Interviewer: The target is ribosome-binding factor A from Bacillota: MKKVRTDRISEEIKRELAQIVPGRIKDPRVTGLVSITAVEVTNDLSYAKVYVTRYGNQTQEEKDSLLKGLEKASGFIRGELGKNIKIRHVPQLLFTLDTSLEYGAKIDSLINKVKEPKDESNNGHSEDN

The starting nanobody, numbered sequentially, is: QVQLVESGGGLVQAGGSLRLSCAASGIDGPLDVMGWYRQAPGKERELVAGIEVIFGRTYYADSVKGRFTISRDNAKNTVYLQMNSLKPEDTAVYYCAASLFSRADKIYWGQGTQVTVSS

In silico complex, binder last:
Amino acid sequence: MKKVRTDRISEEIKRELAQIVPGRIKDPRVTGLVSITAVEVTNDLSYAKVYVTRYGNQTQEEKDSLLKGLEKASGFIRGELGKNIKIRHVPQLLFTLDTSLEYGAKIDSLINKVKEPKDESNNGHSEDN
Amino acid sequence: QVQLVESGGGLVQAGGSLRLSCAASGIDGPLDVMGWYRQAPGKERELVAGIEVIFGRTYYADSVKGRFTISRDNAKNTVYLQMNSLKPEDTAVYYCAASLFSRADKIYWGQGTQVTVSS
Repeated sequence: MKKVRTDRISEEIKRELAQIVPGRIKDPRVTGLVSITAVEVTNDLSYAKVYVTRYGNQTQEEKDSLLKGLEKASGFIRGELGKNIKIRHVPQLLFTLDTSLEYGAKIDSLINKVKEPKDESNNGHSEDN
Repeated sequence: QVQLVESGGGLVQAGGSLRLSCAASGIDGPLDVMGWYRQAPGKERELVAGIEVIFGRTYYADSVKGRFTISRDNAKNTVYLQMNSLKPEDTAVYYCAASLFSRADKIYWGQGTQVTVSS
């Protein structure tokens, strides 16, 4: 059962990353209360998608900085995983923000108080930001 | 800096087919999602189809399911949208879109290619 095996490996990786990421990364961009909320692996175990969050409100620049720091540290993180998980190939790590927790808090604020802003742009370019 | 260049648009009769291409360049990290949006005059831009570059999951708007197919050529950093059984309501400017893992909240857009389906 290919799905059951990848689910088990995903959970193992998640548990190990939860020990490594908050406490062992020295990159100054990886700071604060960082949590691993989910891990998905490809069927061939070549890649692991790692969903992260950091508590608190953050600017887009701070979010990008966190992801870049994690990407830079990915070789170190994979080395630590290889020490603790018995798999033949440690997957490449792809870090992404889990916006579900942040989105939930923002939805409550937005739904209760936000009106549609007046459309200040007759160009289609403002959506790129 | 990421650049997306669309091609393959044009004029086609209802029931016909077109294949759109989007080539990505200037990529400085792994691609997360690529896809196609469209915007008809006087309407909001809408998602048509998307593909997770590495995980392979695809997404389609209900209005195009069964008629449109998204695919990717990893060697060329290119995505394709095969559009079959075209209808006049498919007439729009089609925009390629992409996101990177390192900038997941940022969407990069192409300049768009016109698709016109005559009745």

Designer: All structures and binding outcomes here are computer predictions, not measurements.

Interviewer: What does p.Asp105Gly + p.Lys106Glu do in the binder's CDR3?

Designer: It is predicted to weaken binding. Asp105 forms a salt bridge with target Lys63 and rests against Gln60, whereas glycine only grazes Gln60. Binder residue 106 also loses a faint contact with target Asp128, so either swap could be responsible. The starting design remains our template.

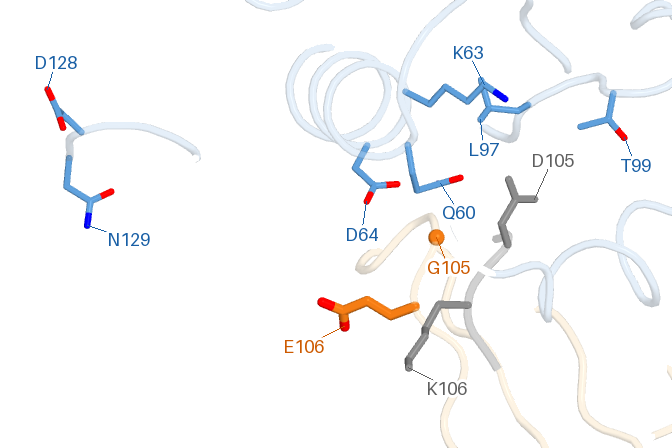
Swaps p.Asp105Gly + p.Lys106Glu, with old side chains gray, new ones orange, and target residues including Gln60, Lys63 and Asp128 blue. Throughout, dashed lines are the polar contacts of just the one model drawn; some don't hold up in repeat predictions, and the text doesn't count them.

Interviewer: And p.Phe55Val + p.Phe101Leu?

Designer: Predicted affinity falls sharply. In the template, CDR2's Phe55 covers target Glu40, Val41, Thr42 and Lys49, while CDR3's Phe101 meets target Lys49, Leu94 and Thr96. Smaller side chains may cover these strands poorly, but the variant cannot be placed reliably.

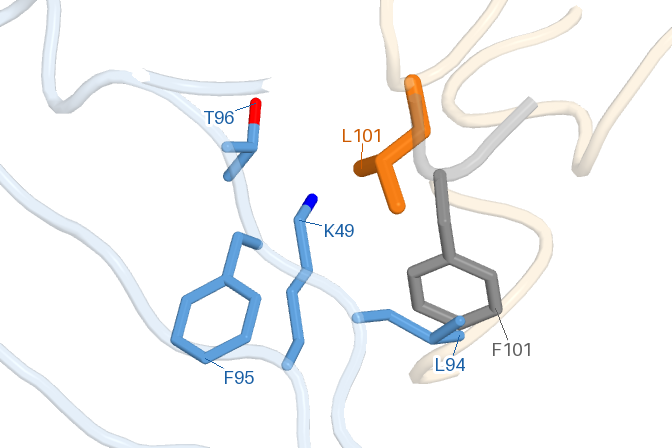
Swap p.Phe101Leu beside target Lys49, Leu94 and Thr96.

Interviewer: What about p.Ser102Tyr in CDR3?

Designer: A predicted gain, and it becomes the template. Serine only skims a target helix. Tyrosine lies against target Leu67, Glu71, Leu94 and Phe95 and hydrogen-bonds to the backbone of Leu93 and Phe95, with the binder repositioning. Its ring appears to span helix and strand, with a hydroxyl suited to backbone bonding.

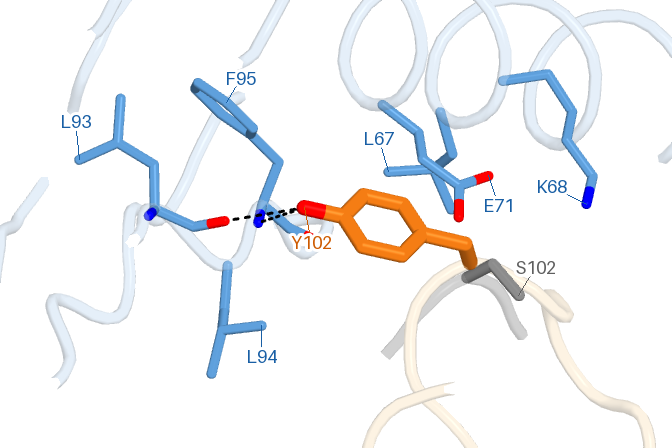
Swap p.Ser102Tyr among target Leu67, Glu71, Leu93 and Phe95.

Interviewer: How does p.Phe101Leu + p.Asp105Gly compare with that?

Designer: It is predicted to weaken binding. Leu101 keeps target Leu94 and Thr96 but misses Lys49, and Gly105 gives up a hydrogen bond to target Gln60. As the binder moves, its Glu52 also loses a salt bridge to target Lys49. Neither swap can be blamed alone.

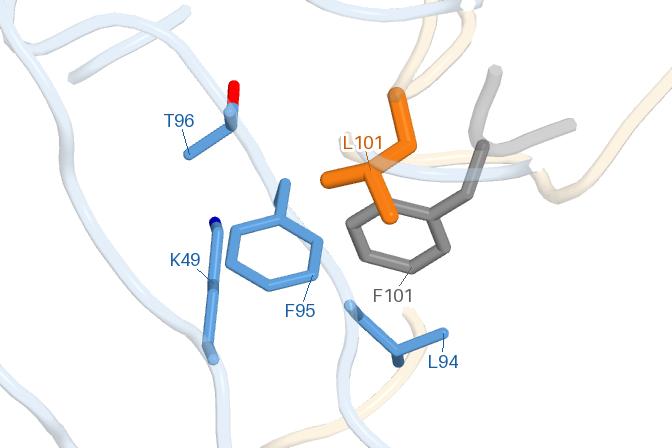
Swap p.Phe101Leu with target Lys49, Leu94, Phe95 and Thr96.

Interviewer: What happens with p.Tyr102Leu + p.Ile107Val?

Designer: Predicted affinity falls. Leu102 still meets Leu67 and Glu71 on the target helix, but loses tyrosine's strand contacts and hydrogen bonds. In CDR3, the shorter Val107 also lets go of target Leu110.

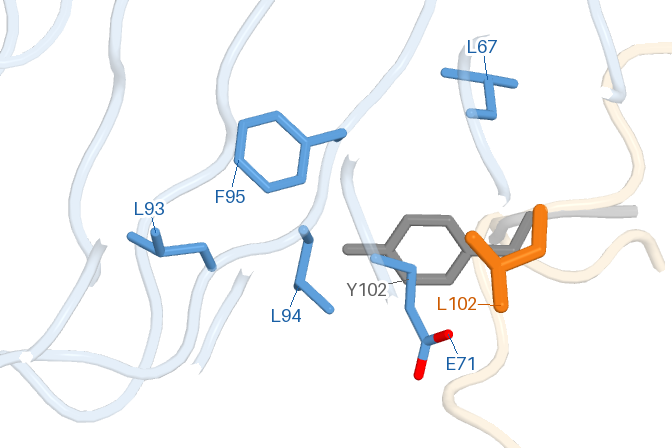
Swap p.Tyr102Leu near target Leu67, Glu71 and Phe95.

Interviewer: And p.Tyr102Val alone?

Designer: A predicted loss. Of tyrosine's target partners, valine retains only Glu71. This single swap suggests that being hydrophobic is not enough here, and that reach and hydrogen bonding matter.

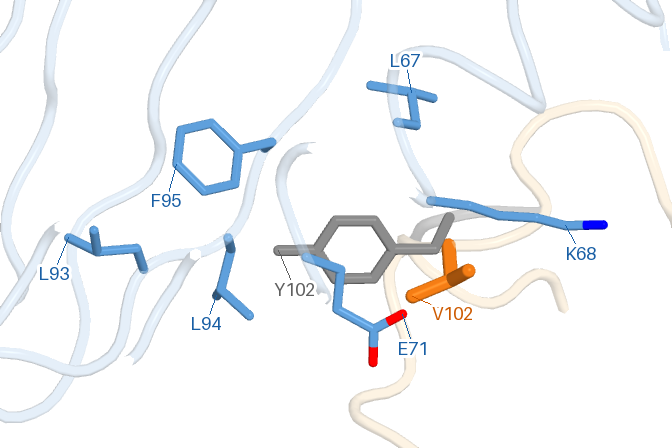
Swap p.Tyr102Val near target Leu67, Glu71 and Leu94.

Interviewer: What about p.Ile54Gln + p.Tyr59Leu in CDR2?

Designer: The predicted loss is large. Ile54 sits against target Tyr47, while Tyr59 brushes target Ile111 and Asn112. Polar glutamine may suit that aromatic neighbour poorly, though there is no dependable arrangement of the variant to check.

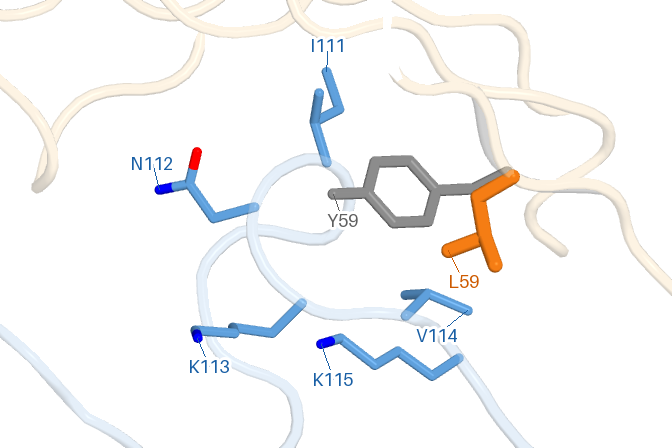
Swap p.Tyr59Leu, overlaid on the earlier design's pose, near target Ile111 and Asn112.

Interviewer: How does p.Ala97Pro fare, at the base of CDR3?

Designer: Predicted binding is essentially unchanged, so the template stays. A faint contact with target Leu110 disappears. The binder resettles, its Asp32 and Val33 meeting target Lys106 and its Tyr37 bonding to the backbone of target Ile111, yet these additions bring no evident benefit.

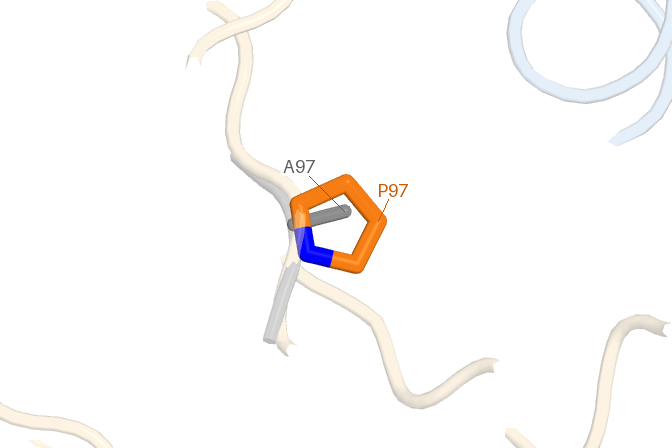
Swap p.Ala97Pro, with the old binder overlaid on the new pose and no target residue close enough to draw.

Interviewer: And p.Gly50Asp + p.Ala104Leu?

Designer: This pair is predicted to strengthen binding, and both swaps enter the template. Alanine in CDR3 scarcely reaches the target, whereas Leu104 nestles among target Gln60, Lys63, Asp64, Leu67 and Leu97, plausibly burying more nonpolar surface. CDR2's residue 50 makes no lasting contact either way, but a contribution from it cannot be excluded.

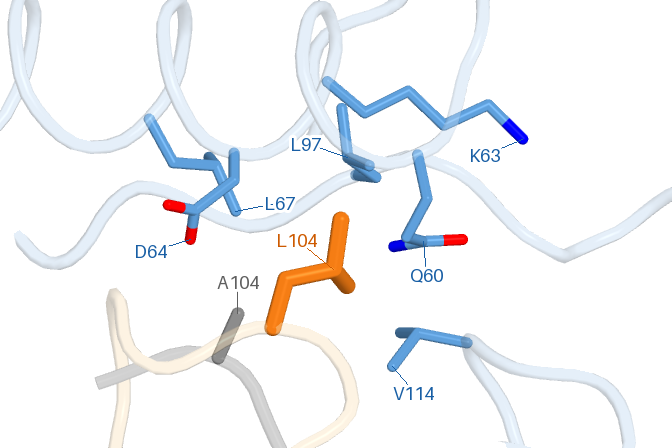
Swap p.Ala104Leu among target Gln60, Lys63, Asp64, Leu67 and Leu97.

Interviewer: What does p.Glu52Val + p.Phe101Met do?

Designer: Predicted affinity falls steeply. The swaps remove a CDR2 carboxylate paired with target Lys49 and a ring lying against that same lysine. Disturbing both may be costly, although the variant's placement is too uncertain to describe new contacts.

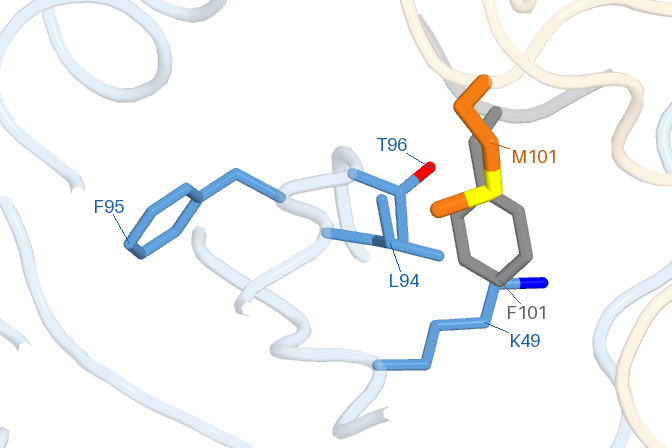
Swap p.Phe101Met beside target Lys49, Leu94 and Thr96.

Interviewer: And p.Asp50Val + p.Ile107Tyr?

Designer: A predicted loss. Binder residue 50 still has no stable partner. Tyr107 settles against target Leu110 and Lys113, where isoleucine only brushes target Lys115, Lys118 and Glu120. The contacts do not explain this result.

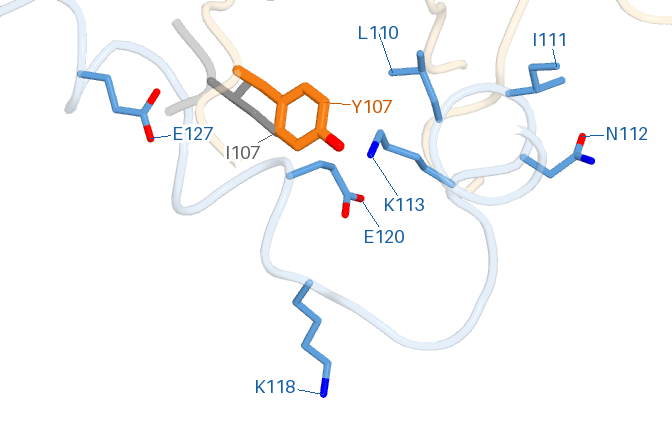
Swap p.Ile107Tyr near target Leu110 and Lys113.

Interviewer: How about p.Tyr102Met + p.Leu104Ile?

Designer: It is predicted to weaken binding greatly. Met102 merely grazes target Glu71, without the backbone hydrogen bonds, and Ile104 keeps only target Leu67. Binder Phe101 also slips off target Thr96. Isoleucine's earlier branching may fit poorly, but its effect cannot be separated from losing tyrosine.

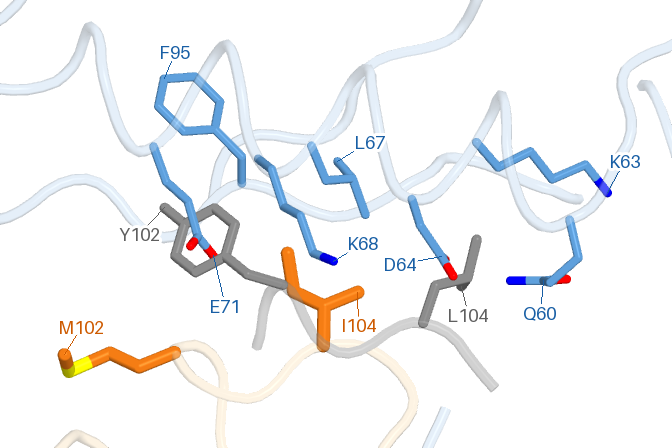
Swaps p.Tyr102Met + p.Leu104Ile near target Asp64, Leu67, Glu71 and Phe95.

Interviewer: What comes of p.Asp32Ser + p.Lys106Leu?

Designer: A large predicted loss. Serine removes CDR1's salt bridge to target Lys49, and binder Leu104 draws away from target Gln60 and Lys63. Binder residue 106 has no persistent contact before or after, so the missing acid is the likelier cause.

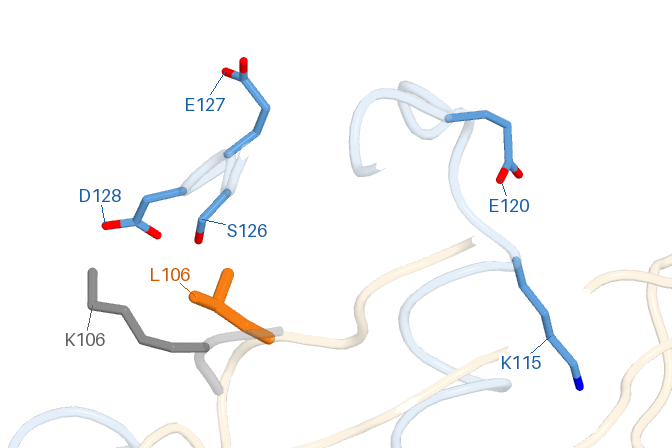
Swap p.Lys106Leu with target Lys115, Glu127 and Asp128.

Interviewer: And p.Glu52Gly alone?

Designer: Predicted affinity falls sharply. Glutamate's salt bridge to target Lys49 vanishes, glycine offers no replacement, and the binder moves. This is the clearest hint that pairing with that lysine matters, though glycine may also loosen CDR2.

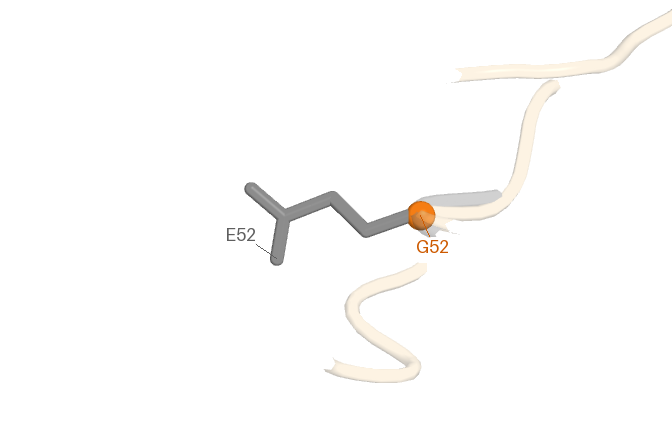
Swap p.Glu52Gly, with the old binder overlaid on the new pose and no target residue within drawing range.

Interviewer: What about p.Tyr102His + p.Arg103Val?

Designer: The predicted loss is large. His102 holds only target Glu71, perhaps because its shorter side chain cannot reach the strand. Binder residue 103 makes no regular contact in either form. Nearby, binder Phe101, Leu104 and Asp105 lose interactions with target Thr96, Asp64 and Gln60, respectively.

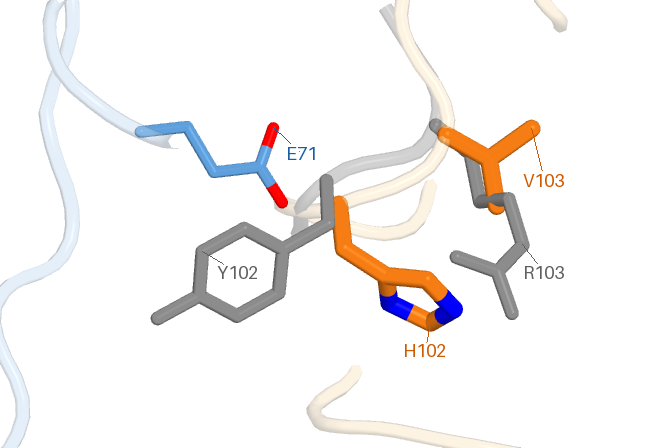
Swaps p.Tyr102His + p.Arg103Val near target Glu71, with the old binder overlaid on the new pose.

Interviewer: How does p.Thr58Tyr + p.Phe101Ile fare?

Designer: It is predicted to weaken binding. Unlike threonine, CDR2's Tyr58 engages target Glu116, Lys118 and Asp119. Ile101 retains target Lys49 and Leu94 and meets Thr96 through a backbone hydrogen bond. The binder sits differently, and these contacts alone do not account for the loss.

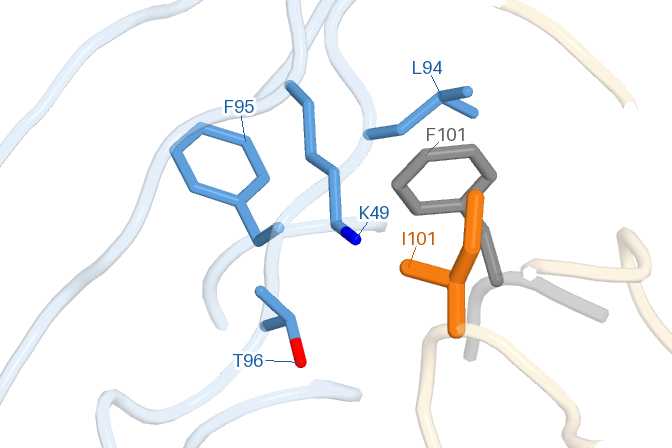
Swap p.Phe101Ile beside target Lys49, Leu94 and Thr96.

Interviewer: And p.Gly29Ser + p.Asp105Leu?

Designer: Predicted affinity rises, and both swaps join the template. Leu105 trades aspartate's hydrogen bond to target Gln60 for a seat against Gln60, Glu61 and Asp64. Binder Leu104 gains a backbone hydrogen bond to target Asp64 while leaving Gln60 and Leu67. Removing a negative charge beside this acidic patch may help, but CDR1's Ser29, newly brushing target Glu71, could also contribute.

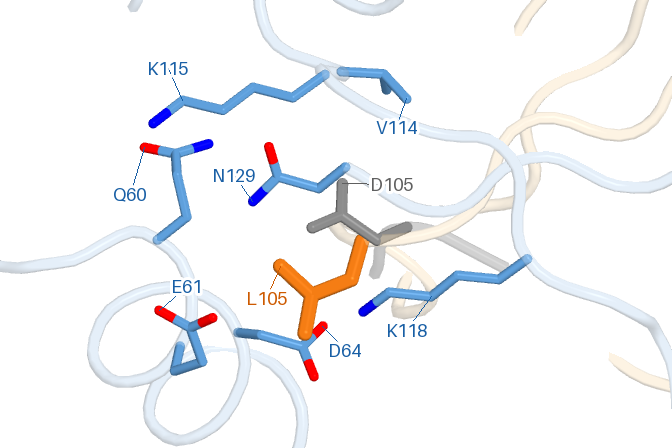
Swap p.Asp105Leu beside target Gln60, Glu61 and Asp64.

Interviewer: What about p.Ser99Thr + p.Ile107Met in CDR3?

Designer: Predicted affinity holds about level, and the template is kept. Both binder positions lose touch with target Leu110, and Met107 only skims target His125, Glu127 and Asn129. That suggests the Leu110 contacts count for little.

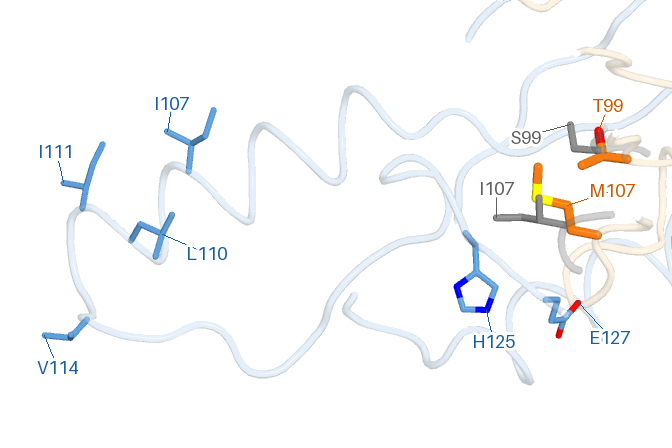
Swaps p.Ser99Thr + p.Ile107Met near target Leu110, His125 and Glu127.

Interviewer: Which design comes out best overall?

Designer: The one carrying p.Gly29Ser + p.Gly50Asp + p.Ser102Tyr + p.Ala104Leu + p.Asp105Leu, with a confidently modelled interface and a large predicted gain over the start: QVQLVESGGGLVQAGGSLRLSCAASGIDSPLDVMGWYRQAPGKERELVADIEVIFGRTYYADSVKGRFTISRDNAKNTVYLQMNSLKPEDTAVYYCAASLFYRLLKIYWGQGTQVTVSS

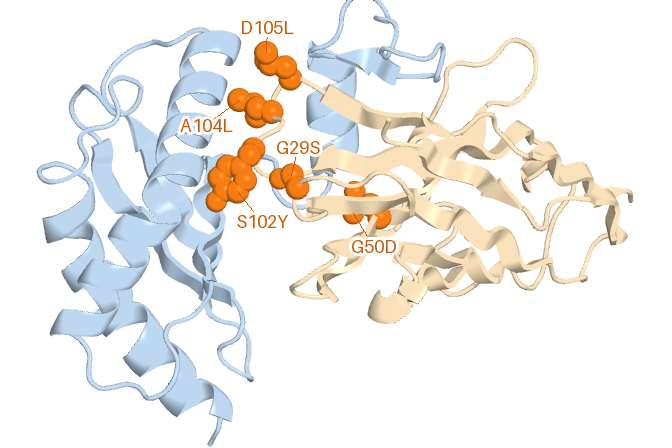
The final complex, with the target pale blue, the binder pale orange and side chains that differ from the start as orange spheres.

Interviewer: What does this target want from a binder?

Designer: The predictions favor tyrosine at binder position 102, reaching from the target helix to the backbone of Leu93 and Phe95. Around target Lys49, they favor the binder's acidic Glu52 and probably Asp32, with aromatic Phe55 and Phe101 over the strands and nonpolar Ile54 against target Tyr47. Along the helix from target Gln60 to Asp64, they favor leucines at binder positions 104 and 105. Among these positions, only 52 and 102 are isolated by single swaps, so the rest are less certain.

The predictions argue against removing those two acids, replacing the rings with smaller or aliphatic side chains, or putting glycine at binder position 105. Variants that mainly add contacts toward the target's C-terminal end bring no predicted gain.